Mutations at the interface of a nanobody and a polyketide cyclase

The target is a polyketide cyclase from an Actinomycetota bacterium.

Target sequence: MIHVSRTITVPMARDAAFAQVARFGRASEWDPGLVESRQETPGEPGLGTVFPIVAEFRGKRTPMTYEITEWEPTTRMVIEGTGEKAFARDEIIFRDAQGGGCEITYTAALGMKGALKLAEPFLKGTFNHMGDEAVAGLARWLGAGSPAA

Starting nanobody, numbered sequentially along the chain: DVQLVESGGGSVQAGGSLRLSCAASGKLSSGWIAGWFRQAPGKEREGVAAGLIGSDSTYYADSVKGRFTVSLDNAENTVYLQMNSLKPEDTALYYCAAVNVRGIVGFDDDDFAYWGQGTQVTVSS

Folding the sequences together gives this model.
Amino acid sequence: MIHVSRTITVPMARDAAFAQVARFGRASEWDPGLVESRQETPGEPGLGTVFPIVAEFRGKRTPMTYEITEWEPTTRMVIEGTGEKAFARDEIIFRDAQGGGCEITYTAALGMKGALKLAEPFLKGTFNHMGDEAVAGLARWLGAGSPAA
Amino acid sequence: DVQLVESGGGSVQAGGSLRLSCAASGKLSSGWIAGWFRQAPGKEREGVAAGLIGSDSTYYADSVKGRFTVSLDNAENTVYLQMNSLKPEDTALYYCAAVNVRGIVGFDDDDFAYWGQGTQVTVSS
């Protein structure tokens, strides 16, 4: 599998940041690699909540179905995606930061299916770039680098 | 559009060597990845070795590093797997595979990934 891990600090309390990220049906608002996202499972997000998502790169769309598979409010969650050609595992860890903010460590892993597994070792650069863009988008969405107001 | 035909499988005693060949009917140009998978009875298919066409970049599974070497003959359009110091655990059906990775995150279908039929390797103790 290919891994990228980034740590950001956002101007939200830990429980608020956790709740916002758990709304993964809104992931297309912050991850520029996603063109569609929604929450399929009714109610507040939690263990087993399912999110249909469509990723896009260079005009080509790849459906993925994400599900919360590990749930430790308000410190940790794991969201796993599967699709025809790939699977993903996102581990998101939340810690209190000085000044009342939150430190988020987002670790994303991607695995290819079938013959595409041969390509994994050669796609690390592309995946790292996509992960960097997604985490930067998350930081902006949660107000990192914005004035407290 | 690419047909892959493996050859060179067979039976060998532990410590022996075999060389697998994978002849491609279509041109494997720069931006293709070609390599080898294997599947032992009752196990999942696993990637063994691969090379990025047009570069020196290669990949080897930890279980075969230092023993197996993947290579490409561009003139013959053929991918090789040299297998040395063979162990009974290397017994498997070996498949050649090729993937066109230019635009891999953008391909609309599976036609850019091709498989051979497989060749049996049996290593006796």

All structures and binding effects described here are computational predictions, not experimental measurements.

Round 1 introduces V105→F and F107→H in the nanobody's CDR3 loop. The predicted interface is likely better than that of the starting design. F105 lies against target F57 as the valine did, while H107 gives up the backbone hydrogen bond that F107 made to target K85. Binder D109 also loses its bond to that lysine, and G103 gains one. Pairing two aromatic rings may explain the improvement, although neither mutation is tested alone. Both enter the parent sequence, the best design so far, on which each new round is built.

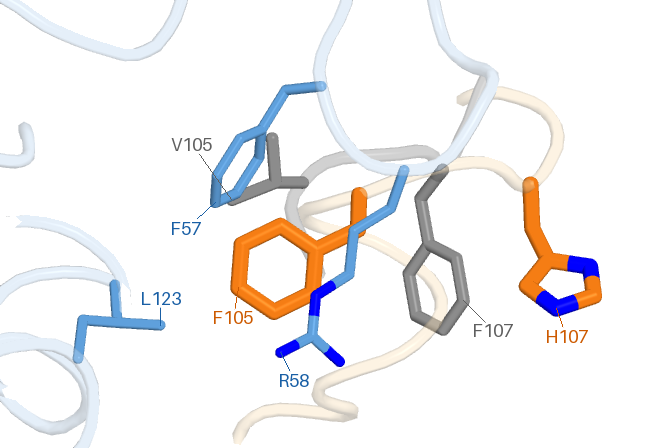
V105→F and F107→H near target F57, R58 and L123, with old side chains in gray, new ones in orange and target residues in blue. Dashes in these pictures mark polar contacts in a single prediction; the text follows the consensus of the predictions, so the two can differ.

Round 2 makes V99→L and F112→V, also in CDR3. Relative to the parent sequence, the pair is predicted to disfavor complex formation. L99 adds target L118 to its contacts with A115 and L116, but V112 keeps only target L116 and no longer reaches K85. Binder I33 and F37 also lose contact with target L118 and K117, respectively. The longer leucine may not compensate for the missing ring, and the parent sequence stands.

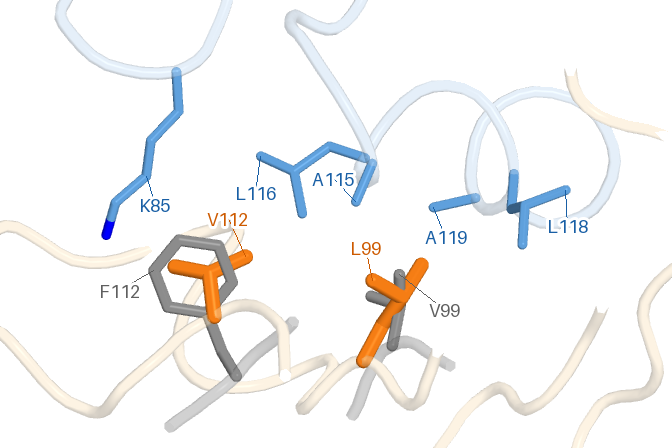
V99→L and F112→V with target K85, A115, L116, L118 and A119.

Round 3 moves to CDR2 with A50→M and Y59→W. Modelling suggests far poorer binding. In the parent sequence, A50 rests on target F122, and Y59 on P121 and F122. The variant cannot be placed reliably on the target, so there are no new contacts to compare. Both mutations add bulk, making crowding around F122 a plausible cause, and neither is kept.

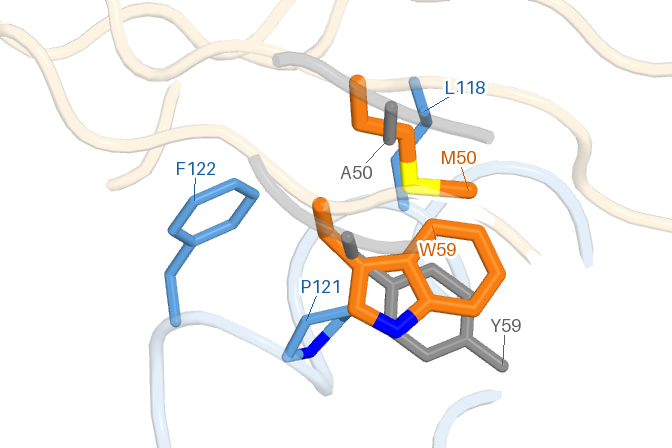
A50→M and Y59→W beside target L118, P121 and F122.

Round 4 combines G103→D and A113→P in CDR3. The computed interface is likely better than that of the parent sequence. D103 trades the glycine's backbone hydrogen bond to target K85 for a glancing contact with K60, and P113 loses the alanine's faint contact with target A115. The nanobody shifts, bringing its Y59, F105 and D110 against target L118, M112 and K113, respectively, while its I33, F37 and V99 give up some packing. The benefit may come from this repositioning, since neither new side chain does much directly. Both mutations are carried forward.

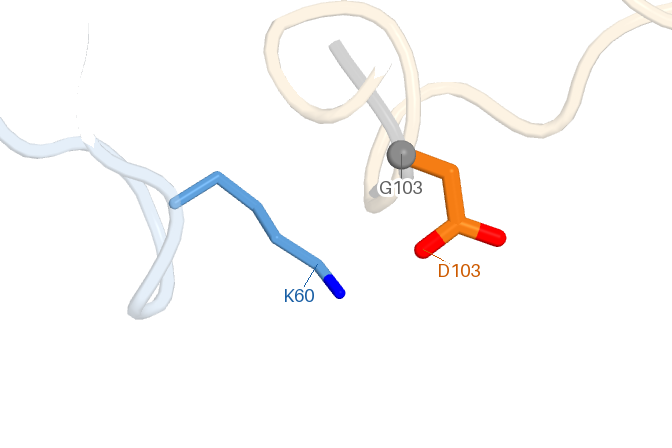
G103→D near target K60, with the old binder superimposed on the new pose.

Round 5 pairs I33→Y in CDR1 with L52→F in CDR2. In the prediction, these mutations seem to strongly disfavor complex formation. I33 originally touches target A119 and F122, and L52 also meets F122, but with the two aromatic replacements no dependable binding arrangement emerges. As in round 3, limited room around target F122 is a possible reason. The parent sequence is retained.

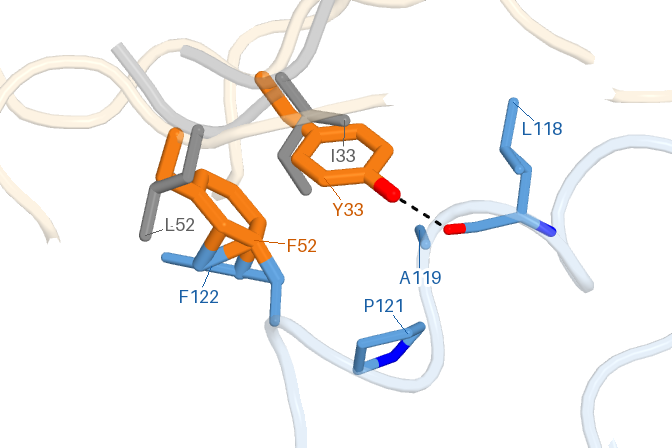
I33→Y and L52→F with target L118, A119, P121 and F122.

Round 6 tries I33→T together with G51→M in CDR2. The calculations suggest poorer binding. T33 keeps target A119 and F122 and adds L118, while M51, like the glycine, only grazes F122. Elsewhere some packing is gained, but binder Y59 leaves target L118 and binder D110 leaves K113 and G114. A polar threonine may suit this hydrophobic patch less well than isoleucine, though the contacts give no clear explanation. The pair is discarded.

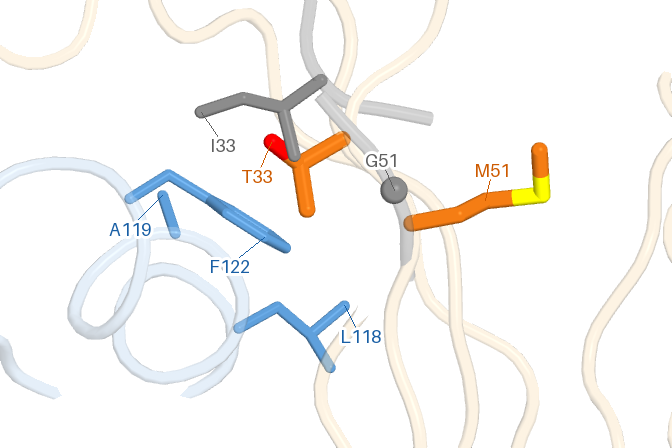
I33→T and G51→M beside target L118, A119 and F122.

Round 7 makes A50→Y in CDR2 and D111→M in CDR3. The modelled interface is likely far worse than that of the parent sequence. Whereas A50 fits against target L118 and F122, Y50 meets A115 in a shifted complex, and M111 settles on target L116, which the aspartate only brushed. Despite some new contacts, binder I33 loses target F122, and framework residue F37 loses A115 and L118. The tyrosine may be too large for the alanine's place, and neither mutation is adopted.

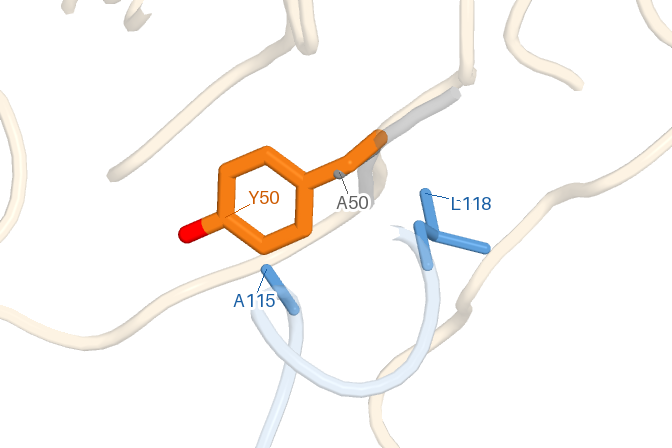
A50→Y near target A115 and L118, with the old binder superimposed on the new pose.

Round 8 introduces R102→N and D110→S in CDR3. Relative to the parent sequence, they are predicted to favor complex formation. R102 held a positive charge close to target R58, whereas neutral N102 keeps the packing, hydrogen bonds to R58 and makes a backbone hydrogen bond to K60. S110 only skims target K85, giving up the aspartate's packing on K113 and G114 and its backbone bonds to A115 and L116. Meanwhile, binder D103 forms a salt bridge with target K60, and binder V101 and F105 reach R58 and K85, respectively. Relief of charge repulsion and the new polar bonds plausibly outweigh the losses. Both mutations join the parent sequence.

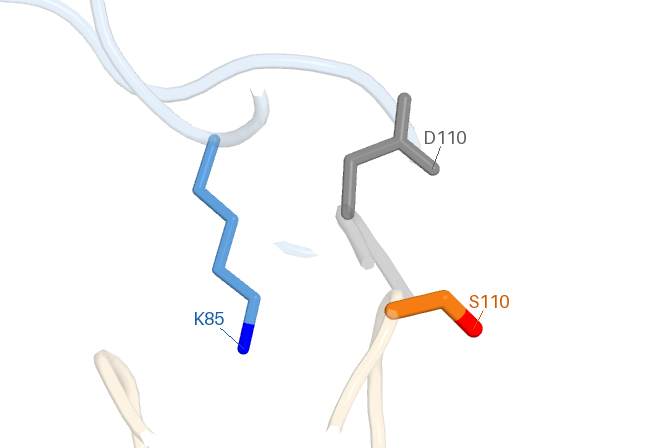
D110→S near target K85, with the old binder superimposed on the new pose.

Round 9 changes two CDR3 neighbors, D111→S and F112→Y. Modelling points to much poorer binding. S111 leaves target A115 for a marginal contact with K85. F112 lay against target A115, L116 and L118, but Y112 finds no stable partner, perhaps because its hydroxyl is costly to bury among nonpolar side chains. Binder N102 also loses its backbone bond to target K60. The parent sequence is unchanged.

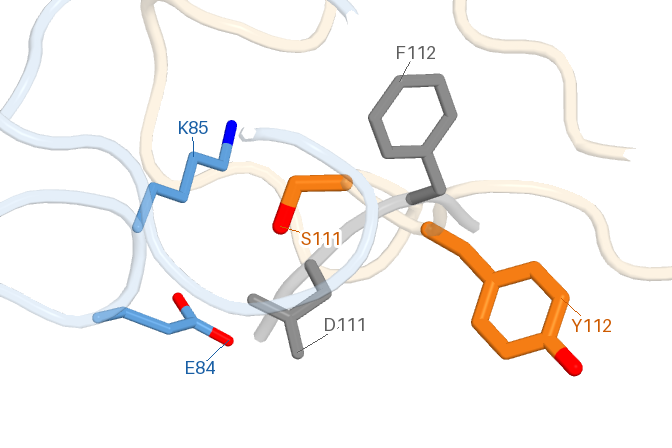
D111→S and F112→Y near target E84 and K85, with the old binder superimposed on the new pose.

Round 10 tests G106→Y and D111→T. The predicted interface is likely worse than that of the parent sequence. Y106 lacks the glycine's backbone hydrogen bond to target K85 and only brushes K60 and K85, while T111 sits more loosely on target A115. Target K60 loses both its bond to binder N102 and its salt bridge with D103. Glycine may permit a loop shape that supports these interactions, and added hydrophobic contacts elsewhere apparently do not replace them. Both mutations are dropped.

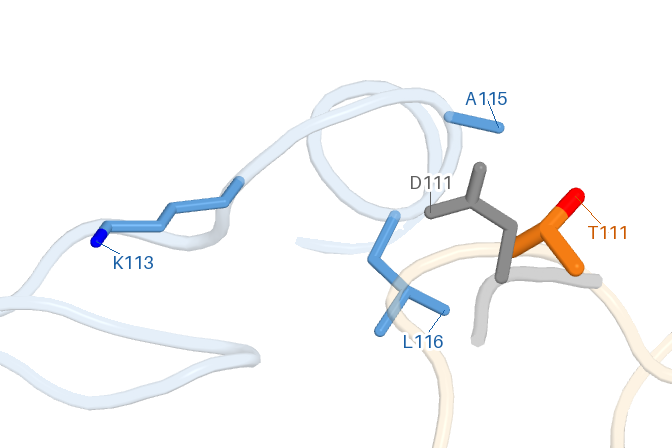
D111→T with target K113, A115 and L116.

Round 11 combines T58→I in CDR2 with D109→W in CDR3. The pair is predicted to leave complex formation essentially unaffected. Either residue at position 58 scarcely reaches target F122. W109 preserves the backbone hydrogen bond to target K85 and adds packing against it, so the backbone may matter more here than the side chain. The parent sequence stays as it is.

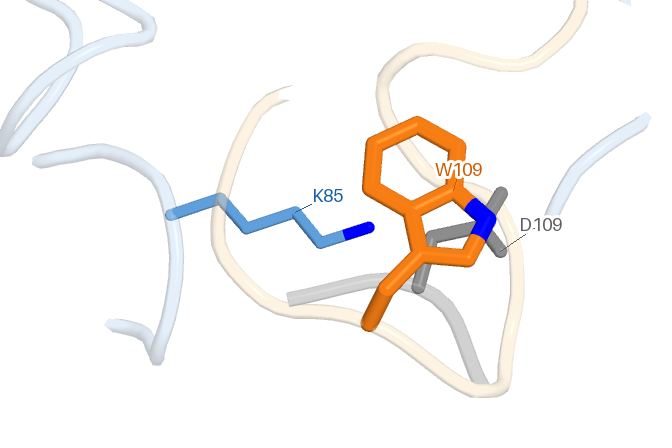
D109→W beside target K85.

Round 12 makes L52→N and D111→E. The calculations suggest weaker binding. N52 still touches target F122, although an amide is generally a poorer partner than leucine for a nonpolar ring. E111 keeps the negative charge but only grazes target A115 and L116. Binder N102 loses its bond to target K60, and binder F105 slips off A86. Either mutation could be responsible, and neither is kept.

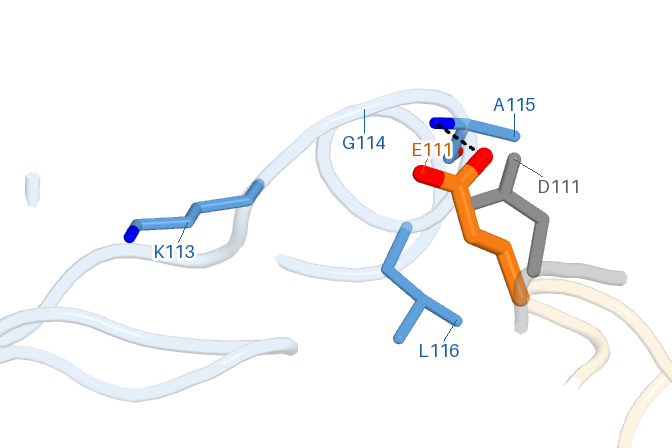
D111→E with target K113, G114, A115 and L116.

Round 13 pairs S110→Y with D111→T. The computed interface is likely worse than that of the parent sequence. Y110 reaches target E84, where the serine only skimmed K85, but T111 again loosens the contact with target A115. Binder V101, N102 and F105 lose contacts with target R58, K60 and K85, respectively, suggesting a disturbance that spreads along the loop. The variant is set aside.

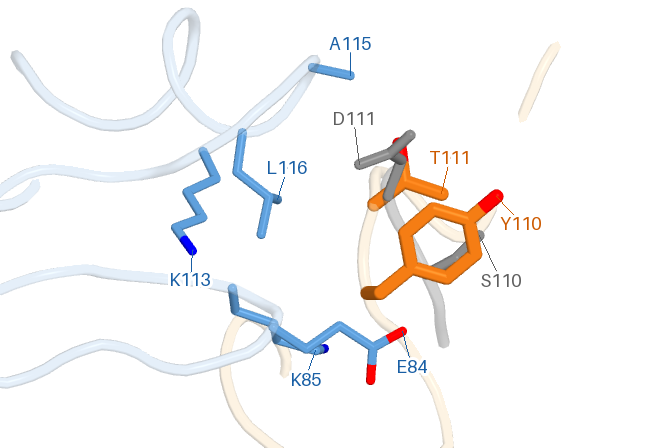
S110→Y and D111→T with target E84, K85, K113, A115 and L116.

Round 14 introduces D103→T and G106→A. In the model, they seem to disfavor complex formation relative to the parent sequence. Uncharged T103 cannot keep the salt bridge to target K60 and has no lasting contact. A106 touches K60 but loses the backbone hydrogen bond to target K85, as does binder I104. Weakened polar bonding to both lysines probably accounts for the result, and the parent sequence is retained.

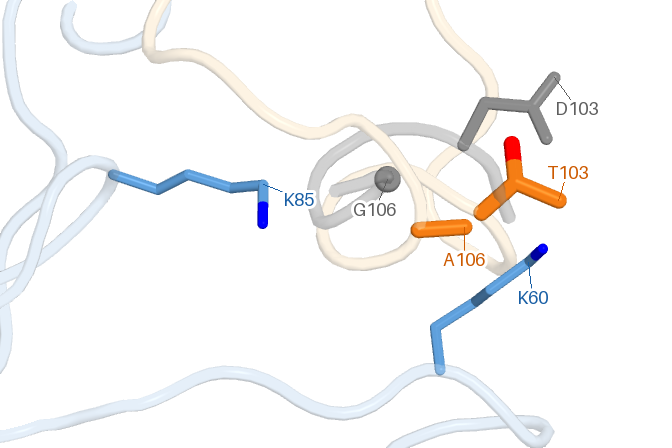
D103→T and G106→A near target K60 and K85.

Round 15 tests Y59→I and D111→L. Modelling suggests far poorer binding. I59 touches target L118, P121 and F122 just as the tyrosine did, while L111 makes only slight contact with target A115 and L116. Binder V101, N102 and F105 lose contacts with target R58, K60 and A86, respectively. Similar losses accompany milder outcomes, so the contacts do not explain the size of this one. Neither mutation is carried forward.

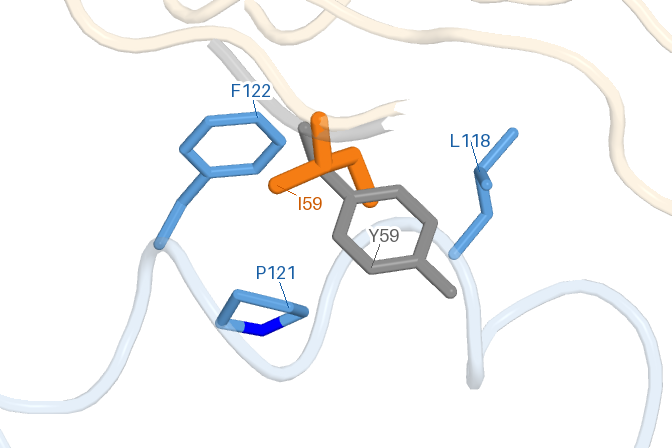
Y59→I beside target L118, P121 and F122.

The best design overall is the parent sequence established in round 8, carrying R102→N, G103→D, V105→F, F107→H, D110→S and A113→P. Its interface is modelled with confidence, and its predicted binding is far better than that of the starting nanobody.

Final sequence: DVQLVESGGGSVQAGGSLRLSCAASGKLSSGWIAGWFRQAPGKEREGVAAGLIGSDSTYYADSVKGRFTVSLDNAENTVYLQMNSLKPEDTALYYCAAVNVNDIFGHDDSDFPYWGQGTQVTVSS

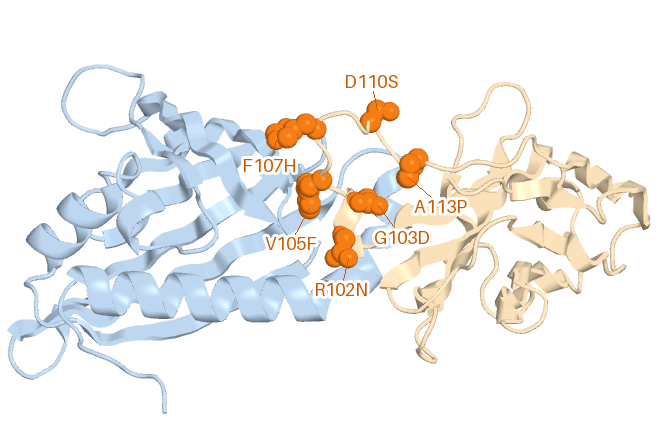
The final complex, with the target in pale blue, the nanobody in pale orange and side chains that differ from the start as orange spheres.

The predictions favor a binder that covers two regions of this target. The largely hydrophobic helical surface from target A115 to L123 is met by binder I33, F37, A50, L52, Y59, I104, F112 and W115. Here they favor a small residue at 50, medium aliphatic side chains at 33 and 52, tyrosine at 59 and phenylalanine at 112. The basic region formed by target R58, K60 and K85 is met by CDR3, where they favor a neutral hydrogen-bonding residue at 102, an acid at 103 and glycine at 106, with backbone bonds from 104, 106 and 109 to K85. An aromatic residue at binder position 105 adds packing against target F57 and M112.

The predictions argue against extra bulk or polarity around target F122, a positive charge beside target R58, and CDR3 changes that break the bonds to target K60. They also favor keeping binder D111, since every variant that replaces it fares worse. Because all mutations come in pairs, each of these single-position preferences remains an inference.